# Reading a nanobody interface on a HIT domain protein

A leucine sits on a helix of the target, a HIT domain-containing protein from Actinomycetes, with an arginine one turn away. The binder is a nanobody modelled against this helix and a neighbouring strand. Every structure and effect described here is predicted, and none is measured.

Target sequence: MREDASLNSVQRENDTCYVRLDNYPAAEGHVEVVPKRHVVSFFELTPREVLDAYALLVESQAELNSTHQPDGYTIGVNEGRAAGRTIDHLHIHLVPRHDGDVADPRGGIRQVLPGPSPDEWAG

Starting nanobody: EVQLVESGGGLVQPGRSLTLSCAASGFTLSRYITGWYRQAPGKQRELVAAIYRSLSLEADSVKGRFTISRDNAKNSIYLQMNSLRPEDTALYYCAADYVSRAGLTYWGQGTQVTVSS

This is the structural model for those sequences.
């Protein structure tokens, strides 16, 4: 993403990471935190990159609270092809959520795989 | 005006301890990634320790010996340096990384630490 800066919508950055608008947003305001170094895996981040990425997530969440007033967030990484990775450069997704944006949001990340209904474990 | 002012440097014997302080004015330190860097003569400036919210890190070369901390009420960060070695001799800088499109960093003027017999 950073390597093709003419196509990126960079919102903010710090020493090792930057924030961009997602090209195919799951919701209005969906952004990604991306390391400047070419790294594919979340687990290959340096400690400085982890600190920098967290700081950008905090700042982005504060801005989205002001501009979009979300009721929550979904934060995640598609680590590996089996988990849906399509680009060989790490993206940490920050997706603003609003009450009612899906019919039943319970479980969140559990819904990426078939499994017990939320009615069976959430009560 | 934004300022970072370091203090607490000096000449110390190997094996001793020293505490560096960095006081900020004109901005709230806790809103930024803040930390300590050092530069020895003829060397590149290197990260020593950084802190943001509840997260901190120390460089491998000082891990176990140096600890960074922050006091929000005093708008200050500290570097506790234990078991000092001659190779820790350097000019120590306080820095704050402002989150912006340009990625600006504010620097103090530095405080000298000299470790020698």
């Amino acid at each position: 993403m950073r390597e093709d800066a003419s196509l990126n919508s960079v919102q903010r950055e710090n020493d090792t990471c930057y924030v961009r608008l997602d090209n195919y947003p799951a919701a209005e305001g969906h952004v990604e935190v991306v390391p400047k170094r070419h790294v594919v895996s979340f687990f290959e981040l340096t400690p400085r990159e982890v600190l920098d990425a967290y700081a950008l997530l905090v700042e982005s969440q504060a801005e989205l609270n002001s501009t979009h007033q979300p009721d929550g967030y979904t934060i995640g990484v598609n680590e590996g092809r089996a988990a849906g990775r399509t680009i060989d450069h790490l993206h940490i997704h920050l997706v603003p959520r609003h009450d009612g944006d899906v019919a039943d949001p319970r479980g969140g990340i559990r819904q990426v795989l078939p499994g017990p209904s939320p009615d069976e474990w959430a009560g | 005006e934004v300022q970072l002012v370091e203090s607490g440097g000096g000449l110390v014997q190997p094996g001793r301890s020293l505490t560096l302080s960095c006081a900020a004015s004109g901005f709230t330190l806790s809103r930024y990634i803040t930390g300590w860097y050092r530069q020895a003569p003829g060397k590149q400036r290197e990260l020593v320790a950084a802190i943001y919210r509840s997260l901190s890190l120390e460089a491998d070369s000082v891990k176990g010996r140096f600890t960074i901390s922050r006091d929000n009420a005093k708008n200050s960060i500290y570097l506790q340096m234990n078991s000092l070695r001659p190779e820790d001799t350097a000019l120590y800088y306080c820095a704050a990384d402002y989150v912006s499109r340009a990625g600006l960093t504010y620097w103090g003027q530095g405080t000298q630490v000299t470790v020698s017999s």

That leucine is Leu51 and the arginine is Arg48. Numbering runs sequentially along each chain and follows no antibody scheme. Each round edits the working design, the best nanobody so far.

## Round 1: Leu57→Ile

Problem: In the binder's CDR2 loop, Leu57 rests on target Pro47 and Leu51. What does Leu57→Ile do to binding?

Solution: It enhances predicted binding and is carried forward. Isoleucine keeps both contacts and adds target Arg48, so its branching may suit this end of the helix better.

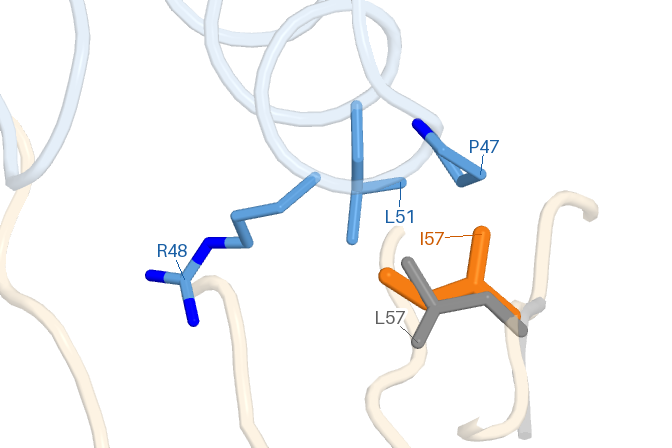
Leu57→Ile with target Pro47, Arg48 and Leu51, showing the old side chain gray, the new one orange and target residues blue. These views use one predicted model apiece and draw its polar contacts as dashes; the discussion ignores those that don't recur across predictions.

## Round 2: Ser100→Tyr

Problem: Ser100, in CDR3, has no steady partner in the working design. Is Ser100→Tyr an improvement?

Solution: No, a predicted regression. Tyrosine lies against target Arg12, Leu56, Glu59 and Glu63, hydrogen-bonding to Glu63 and the Glu59 backbone. These added contacts do not explain the loss.

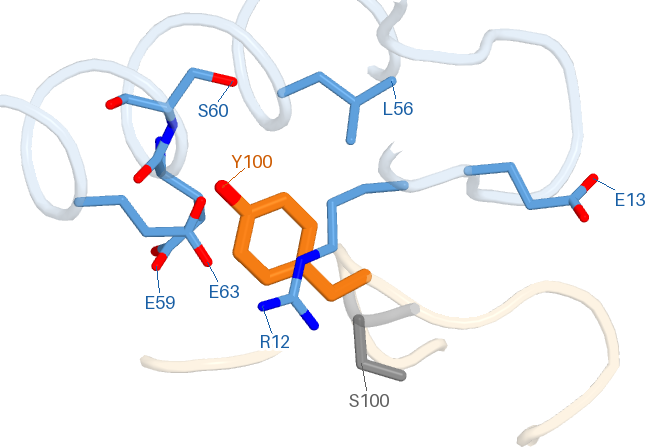
Ser100→Tyr with target Arg12, Leu56, Glu59 and Glu63.

## Round 3: Ala50→Phe

Problem: Ala50, in CDR2, only grazes target Leu51. Would Ala50→Phe strengthen the grip?

Solution: No, the modelled grip weakens. The ring meets target Arg48, while binder Arg53 leaves target Tyr54. The added bulk may shift CDR2.

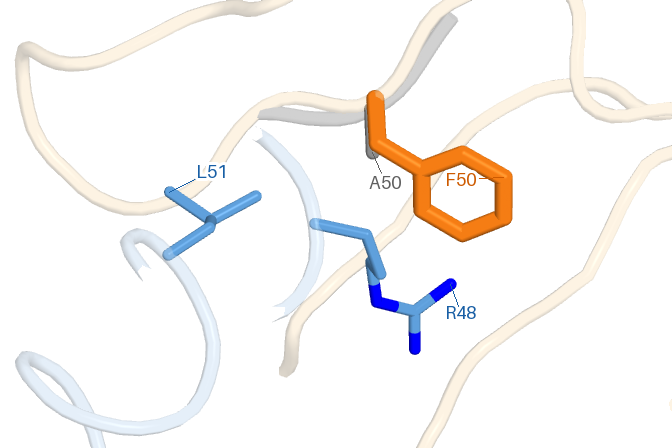
Ala50→Phe with target Arg48 and Leu51.

## Round 4: Leu55→Tyr

Problem: Leu55, in CDR2, lies against target Leu51 and Tyr54. How does Leu55→Tyr affect binding?

Solution: It greatly impairs predicted binding. Contact with target Tyr54 disappears, and binder Asp97 comes near the like-charged target Asp52. A long, polar-tipped ring probably fits this hydrophobic patch poorly.

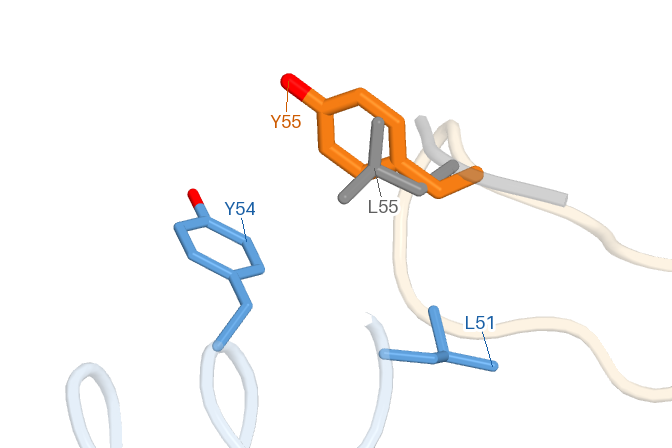
Leu55→Tyr with target Leu51 and Tyr54.

## Round 5: Gly103→Ile

Problem: Gly103, in CDR3, brushes target Glu13. Does Gly103→Ile represent an improvement?

Solution: No, computed binding falls back. Isoleucine presses on target Glu13 and Asn14, polar partners that may not welcome a greasy group. The loop may also need glycine's flexibility.

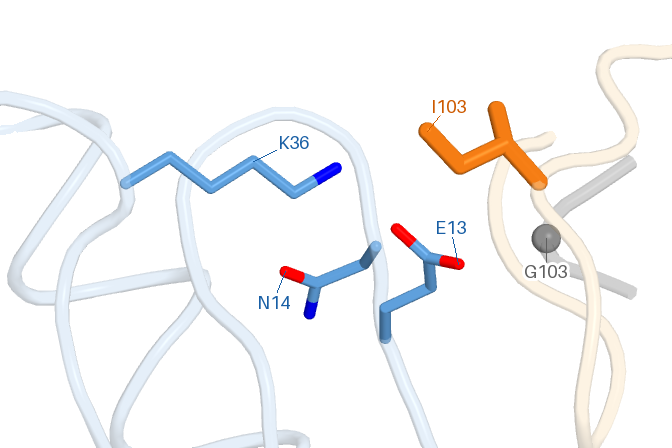
Gly103→Ile with target Glu13, Asn14 and Lys36.

## Round 6: Tyr98→Ala

Problem: Tyr98, in CDR3, makes glancing contact with target Glu13. Would Tyr98→Ala tighten the hold?

Solution: No, predicted binding stays roughly where it was, and tyrosine is kept. Alanine just skims target Asn14. The ring apparently contributes little to the interface.

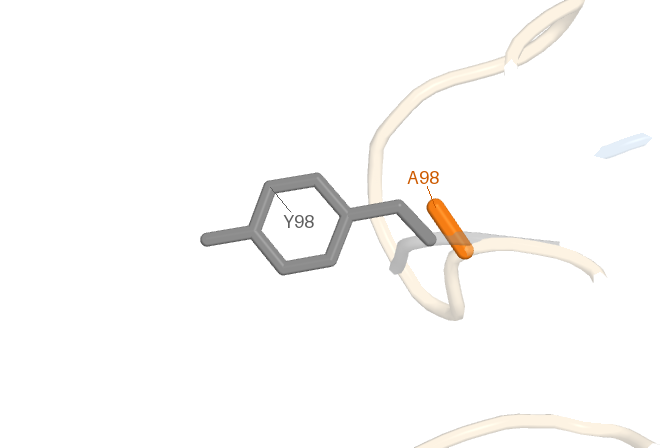
Tyr98→Ala, with no target residue near enough to draw.

## Round 7: Leu55→Val and Asp97→Trp

Problem: Binder Leu55 touches target Leu51 and Tyr54, while Asp97, in CDR3, forms a salt bridge with target Arg48. What do Leu55→Val and Asp97→Trp do together?

Solution: They impair predicted binding. Valine keeps leucine's partners. Tryptophan leans on target Arg48 and hydrogen-bonds to Asp52, but the salt bridge is gone. That loss is a plausible cause, though neither edit is tested alone.

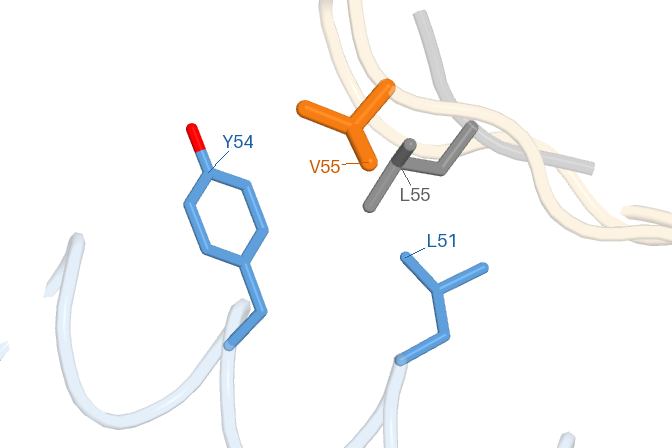
Leu55→Val with target Leu51 and Tyr54.

## Round 8: Asp97→Glu

Problem: The working design still pairs its Asp97 with target Arg48. Is Asp97→Glu an improvement?

Solution: Yes, a predicted improvement, and it joins the working design. The salt bridge persists, binder Val99 gains contact with target Ala55 and a backbone hydrogen bond to Asn14, and binder Ser100 reaches target Arg12. The longer acid probably lets CDR3 settle while holding the arginine.

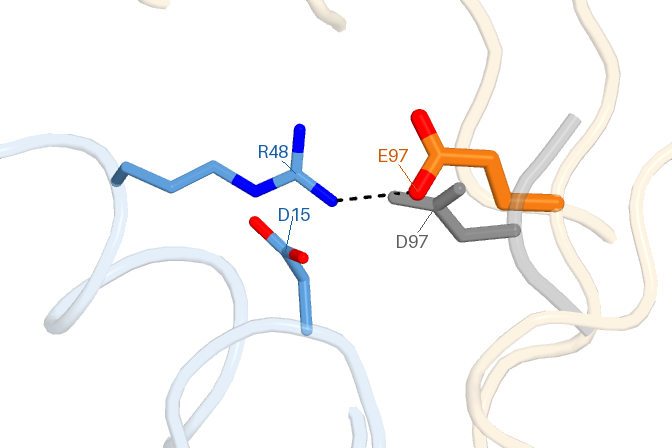
Asp97→Glu with target Asp15 and Arg48.

## Round 9: Ile33→His

Problem: Ile33, in CDR1, sits on target Leu51 and Ala55. Would Ile33→His strengthen the grip?

Solution: No, the predicted grip weakens sharply, and no reliable bound arrangement emerges. A polar ring probably suits this nonpolar spot in neither shape nor chemistry.

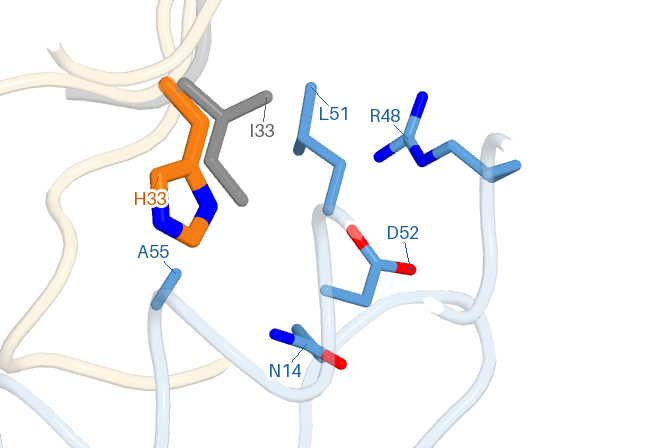
Ile33→His laid onto the earlier pose, with target Leu51, Asp52 and Ala55.

## Round 10: Glu97→His

Problem: Binder Glu97 pairs with the charge of target Arg48. What does Glu97→His do to binding?

Solution: It impairs modelled binding. Histidine only brushes target Asp15 and Arg48. A new backbone hydrogen bond from binder Gly103 to target Asp15 apparently cannot replace the salt bridge.

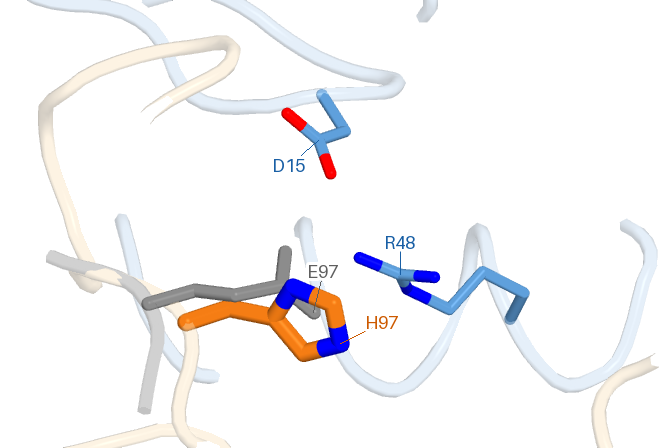
Glu97→His with target Asp15 and Arg48.

## Round 11: Ile33→Tyr

Problem: Binder Ile33 still covers target Leu51 and Ala55. Does Ile33→Tyr improve on it?

Solution: No, it is a large predicted regression, leaving the nanobody's placement uncertain. Taken with histidine, this suggests there is little room for a ring.

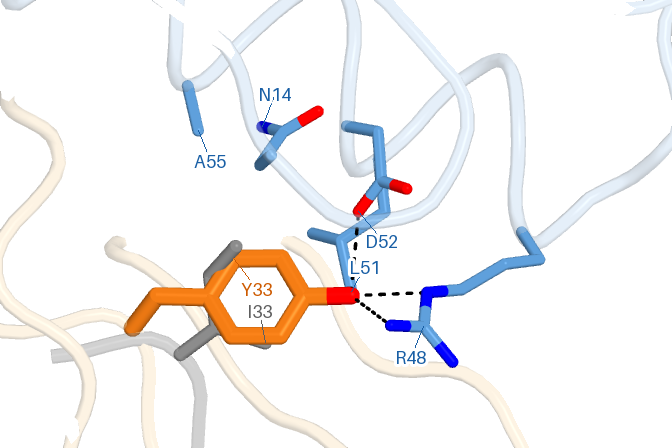
Ile33→Tyr with target Leu51, Asp52 and Ala55.

## Round 12: Tyr52→Arg

Problem: Tyr52, in CDR2, spans target Leu51, Tyr54, Ala55 and Val58. Would Tyr52→Arg firm up the hold?

Solution: No, the computed hold is far weaker, with no dependable model of the complex. Burying a charge against this hydrophobic surface is likely to be costly.

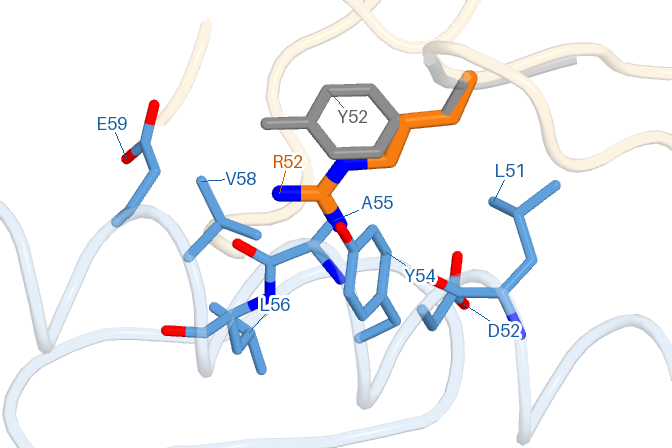
Tyr52→Arg laid onto the earlier pose, with target Leu51, Tyr54, Ala55 and Val58.

## Round 13: Ile51→Leu and Ser100→Arg

Problem: Ile51, in CDR2, grazes target Leu51. Binder Ser100 now touches target Arg12, pairs backbones with Glu13 and hydrogen-bonds to Glu59. How do Ile51→Leu and Ser100→Arg affect binding?

Solution: They greatly impair predicted binding. The new leucine remains marginal, and arginine keeps only the backbone pairing. Binder Val99 and Arg101 lose backbone hydrogen bonds to target Asn14 and Glu13, respectively. Crowding of CDR3 is plausible, but the edits cannot be separated.

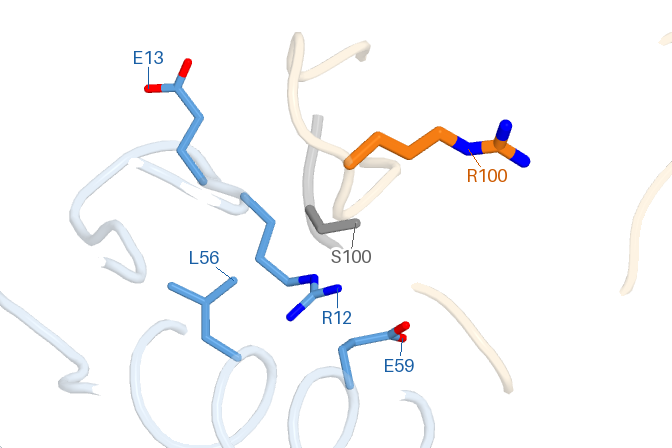
Ser100→Arg with target Arg12, Glu13, Leu56 and Glu59.

## Round 14: Ile57→Glu and Glu97→Gln

Problem: Binder Ile57 contacts target Pro47, Arg48 and Leu51, and binder Glu97 bridges to that arginine. Is Ile57→Glu with Glu97→Gln an improvement?

Solution: No, a severe predicted regression, without a trustworthy pose. One edit puts charge at a largely nonpolar contact and the other removes it from a salt bridge. Either or both could be responsible.

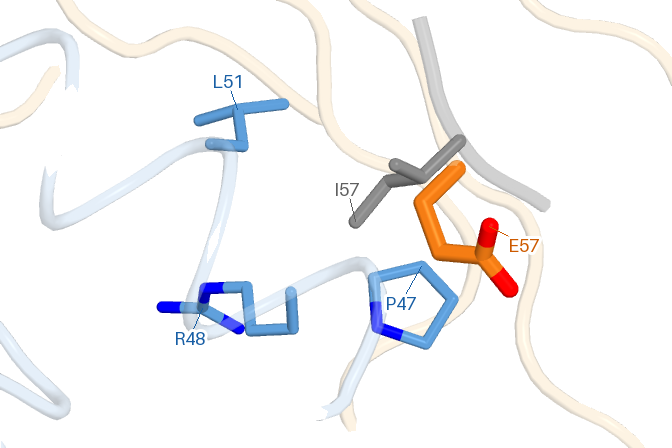
Ile57→Glu with target Pro47, Arg48 and Leu51.

## Round 15: Tyr52→Pro

Problem: Binder Tyr52 lies across target Leu51, Tyr54, Ala55 and Val58. Would Tyr52→Pro strengthen the grip?

Solution: No, the expected grip is much weaker, and the binding geometry is unresolved. Proline probably cannot cover the same surface, and it may distort CDR2.

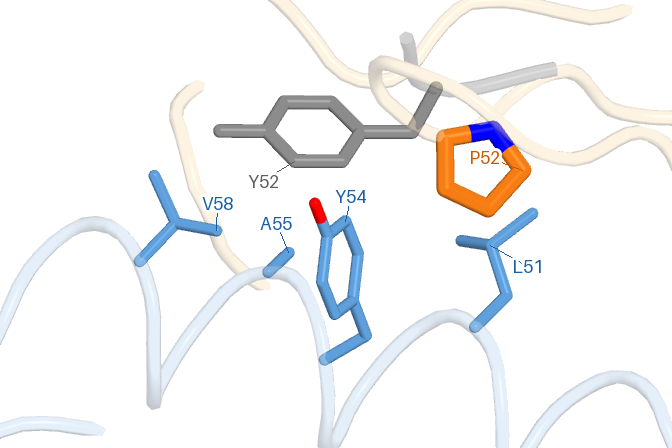
Tyr52→Pro laid onto the earlier pose, with target Leu51, Tyr54, Ala55 and Val58.

## Round 16: Val99→Gln

Problem: Val99, in CDR3, touches target Ala55 and Glu59 and makes a backbone hydrogen bond to Asn14. What does Val99→Gln do?

Solution: It impairs predicted binding. Glutamine meets target Asn14, Leu56 and Glu59 and makes a backbone hydrogen bond to Arg12, but leaves Ala55. Binder Ser100 and Arg101 lose hydrogen bonds to target Glu59 and Glu13, respectively, suggesting that the longer polar side chain displaces the loop.

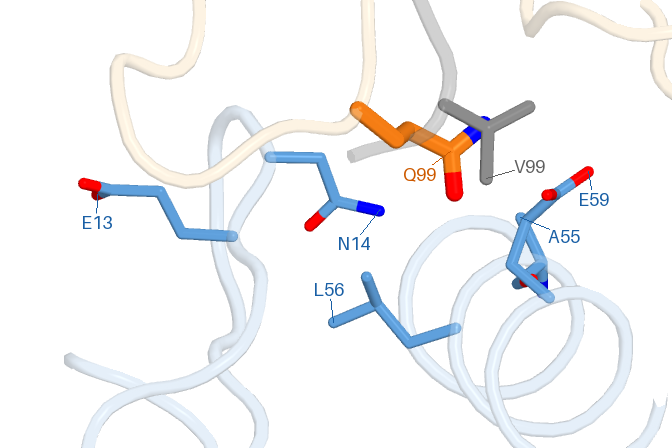
Val99→Gln with target Asn14, Ala55, Leu56 and Glu59.

## Round 17: Ile33→Phe and Ile57→Leu

Problem: Binder Ile33 rests on target Leu51 and Ala55, and binder Ile57 on target Pro47, Arg48 and Leu51. Do Ile33→Phe and Ile57→Leu bring an improvement?

Solution: No, a large computed regression, with no convincing placement. The result fits the other rings tried at position 33, but this pair also undoes round 1, so phenylalanine's share is unknown.

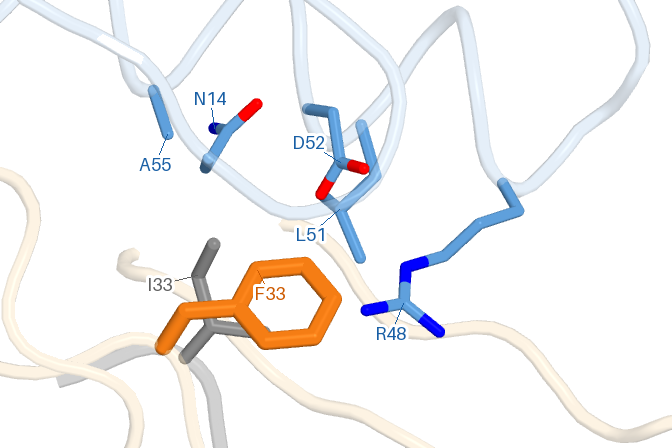
Ile33→Phe with target Leu51, Asp52 and Ala55.

## Round 18: Tyr52→Phe and Tyr98→His

Problem: Binder Tyr52 covers target Leu51, Tyr54, Ala55 and Val58, while binder Tyr98 skims target Asn14. Would Tyr52→Phe with Tyr98→His tighten the hold?

Solution: Yes, predicted binding strengthens, and both edits are kept. Phenylalanine retains the same partners, and histidine lightly touches target Asn14 and Glu59. Dropping the hydroxyl may suit the hydrophobic patch, although neither edit can be credited alone.

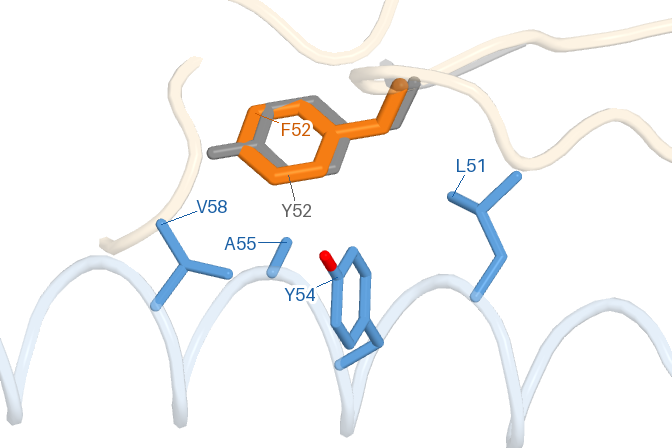
Tyr52→Phe with target Leu51, Tyr54, Ala55 and Val58.

## What this target wants

The best design overall carries Tyr52→Phe, Leu57→Ile, Asp97→Glu and Tyr98→His. It is predicted to bind far better than the start, with a confidently modelled interface.

Final nanobody: EVQLVESGGGLVQPGRSLTLSCAASGFTLSRYITGWYRQAPGKQRELVAAIFRSLSIEADSVKGRFTISRDNAKNSIYLQMNSLRPEDTALYYCAAEHVSRAGLTYWGQGTQVTVSS

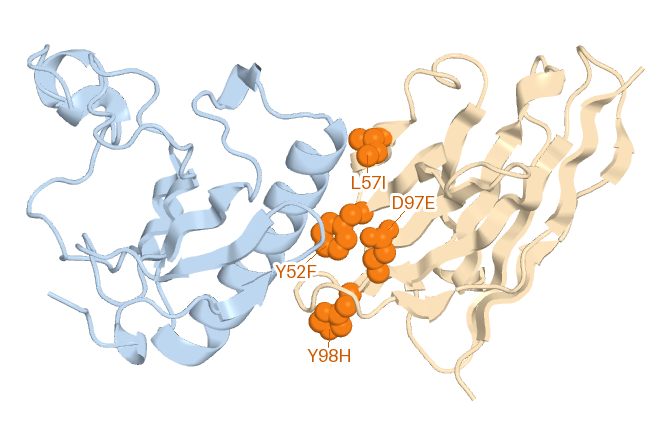
The whole final complex, with the target pale blue, the binder pale orange and side chains that differ from the start as orange spheres.

The predictions favor a close hydrophobic fit around target Leu51. On the binder, that means isoleucine at 33 and 57, leucine at 55 and an aromatic ring at 52. They also favor an acid at binder position 97, preferably glutamate, to pair with target Arg48, which binder Tyr37 hydrogen-bonds as well.

Beside target Glu13 and Asn14, they favor the binder's compact Val99, Ser100 and Gly103, which seem to let CDR3 make its backbone hydrogen bonds. Binder position 98 appears tolerant.

The predictions argue against rings at binder position 33, arginine or proline at 52, tyrosine at 55, loss of the acid at 97, and extra bulk at 50, 99, 100 or 103. A larger side chain can touch more of this target and still lower predicted binding.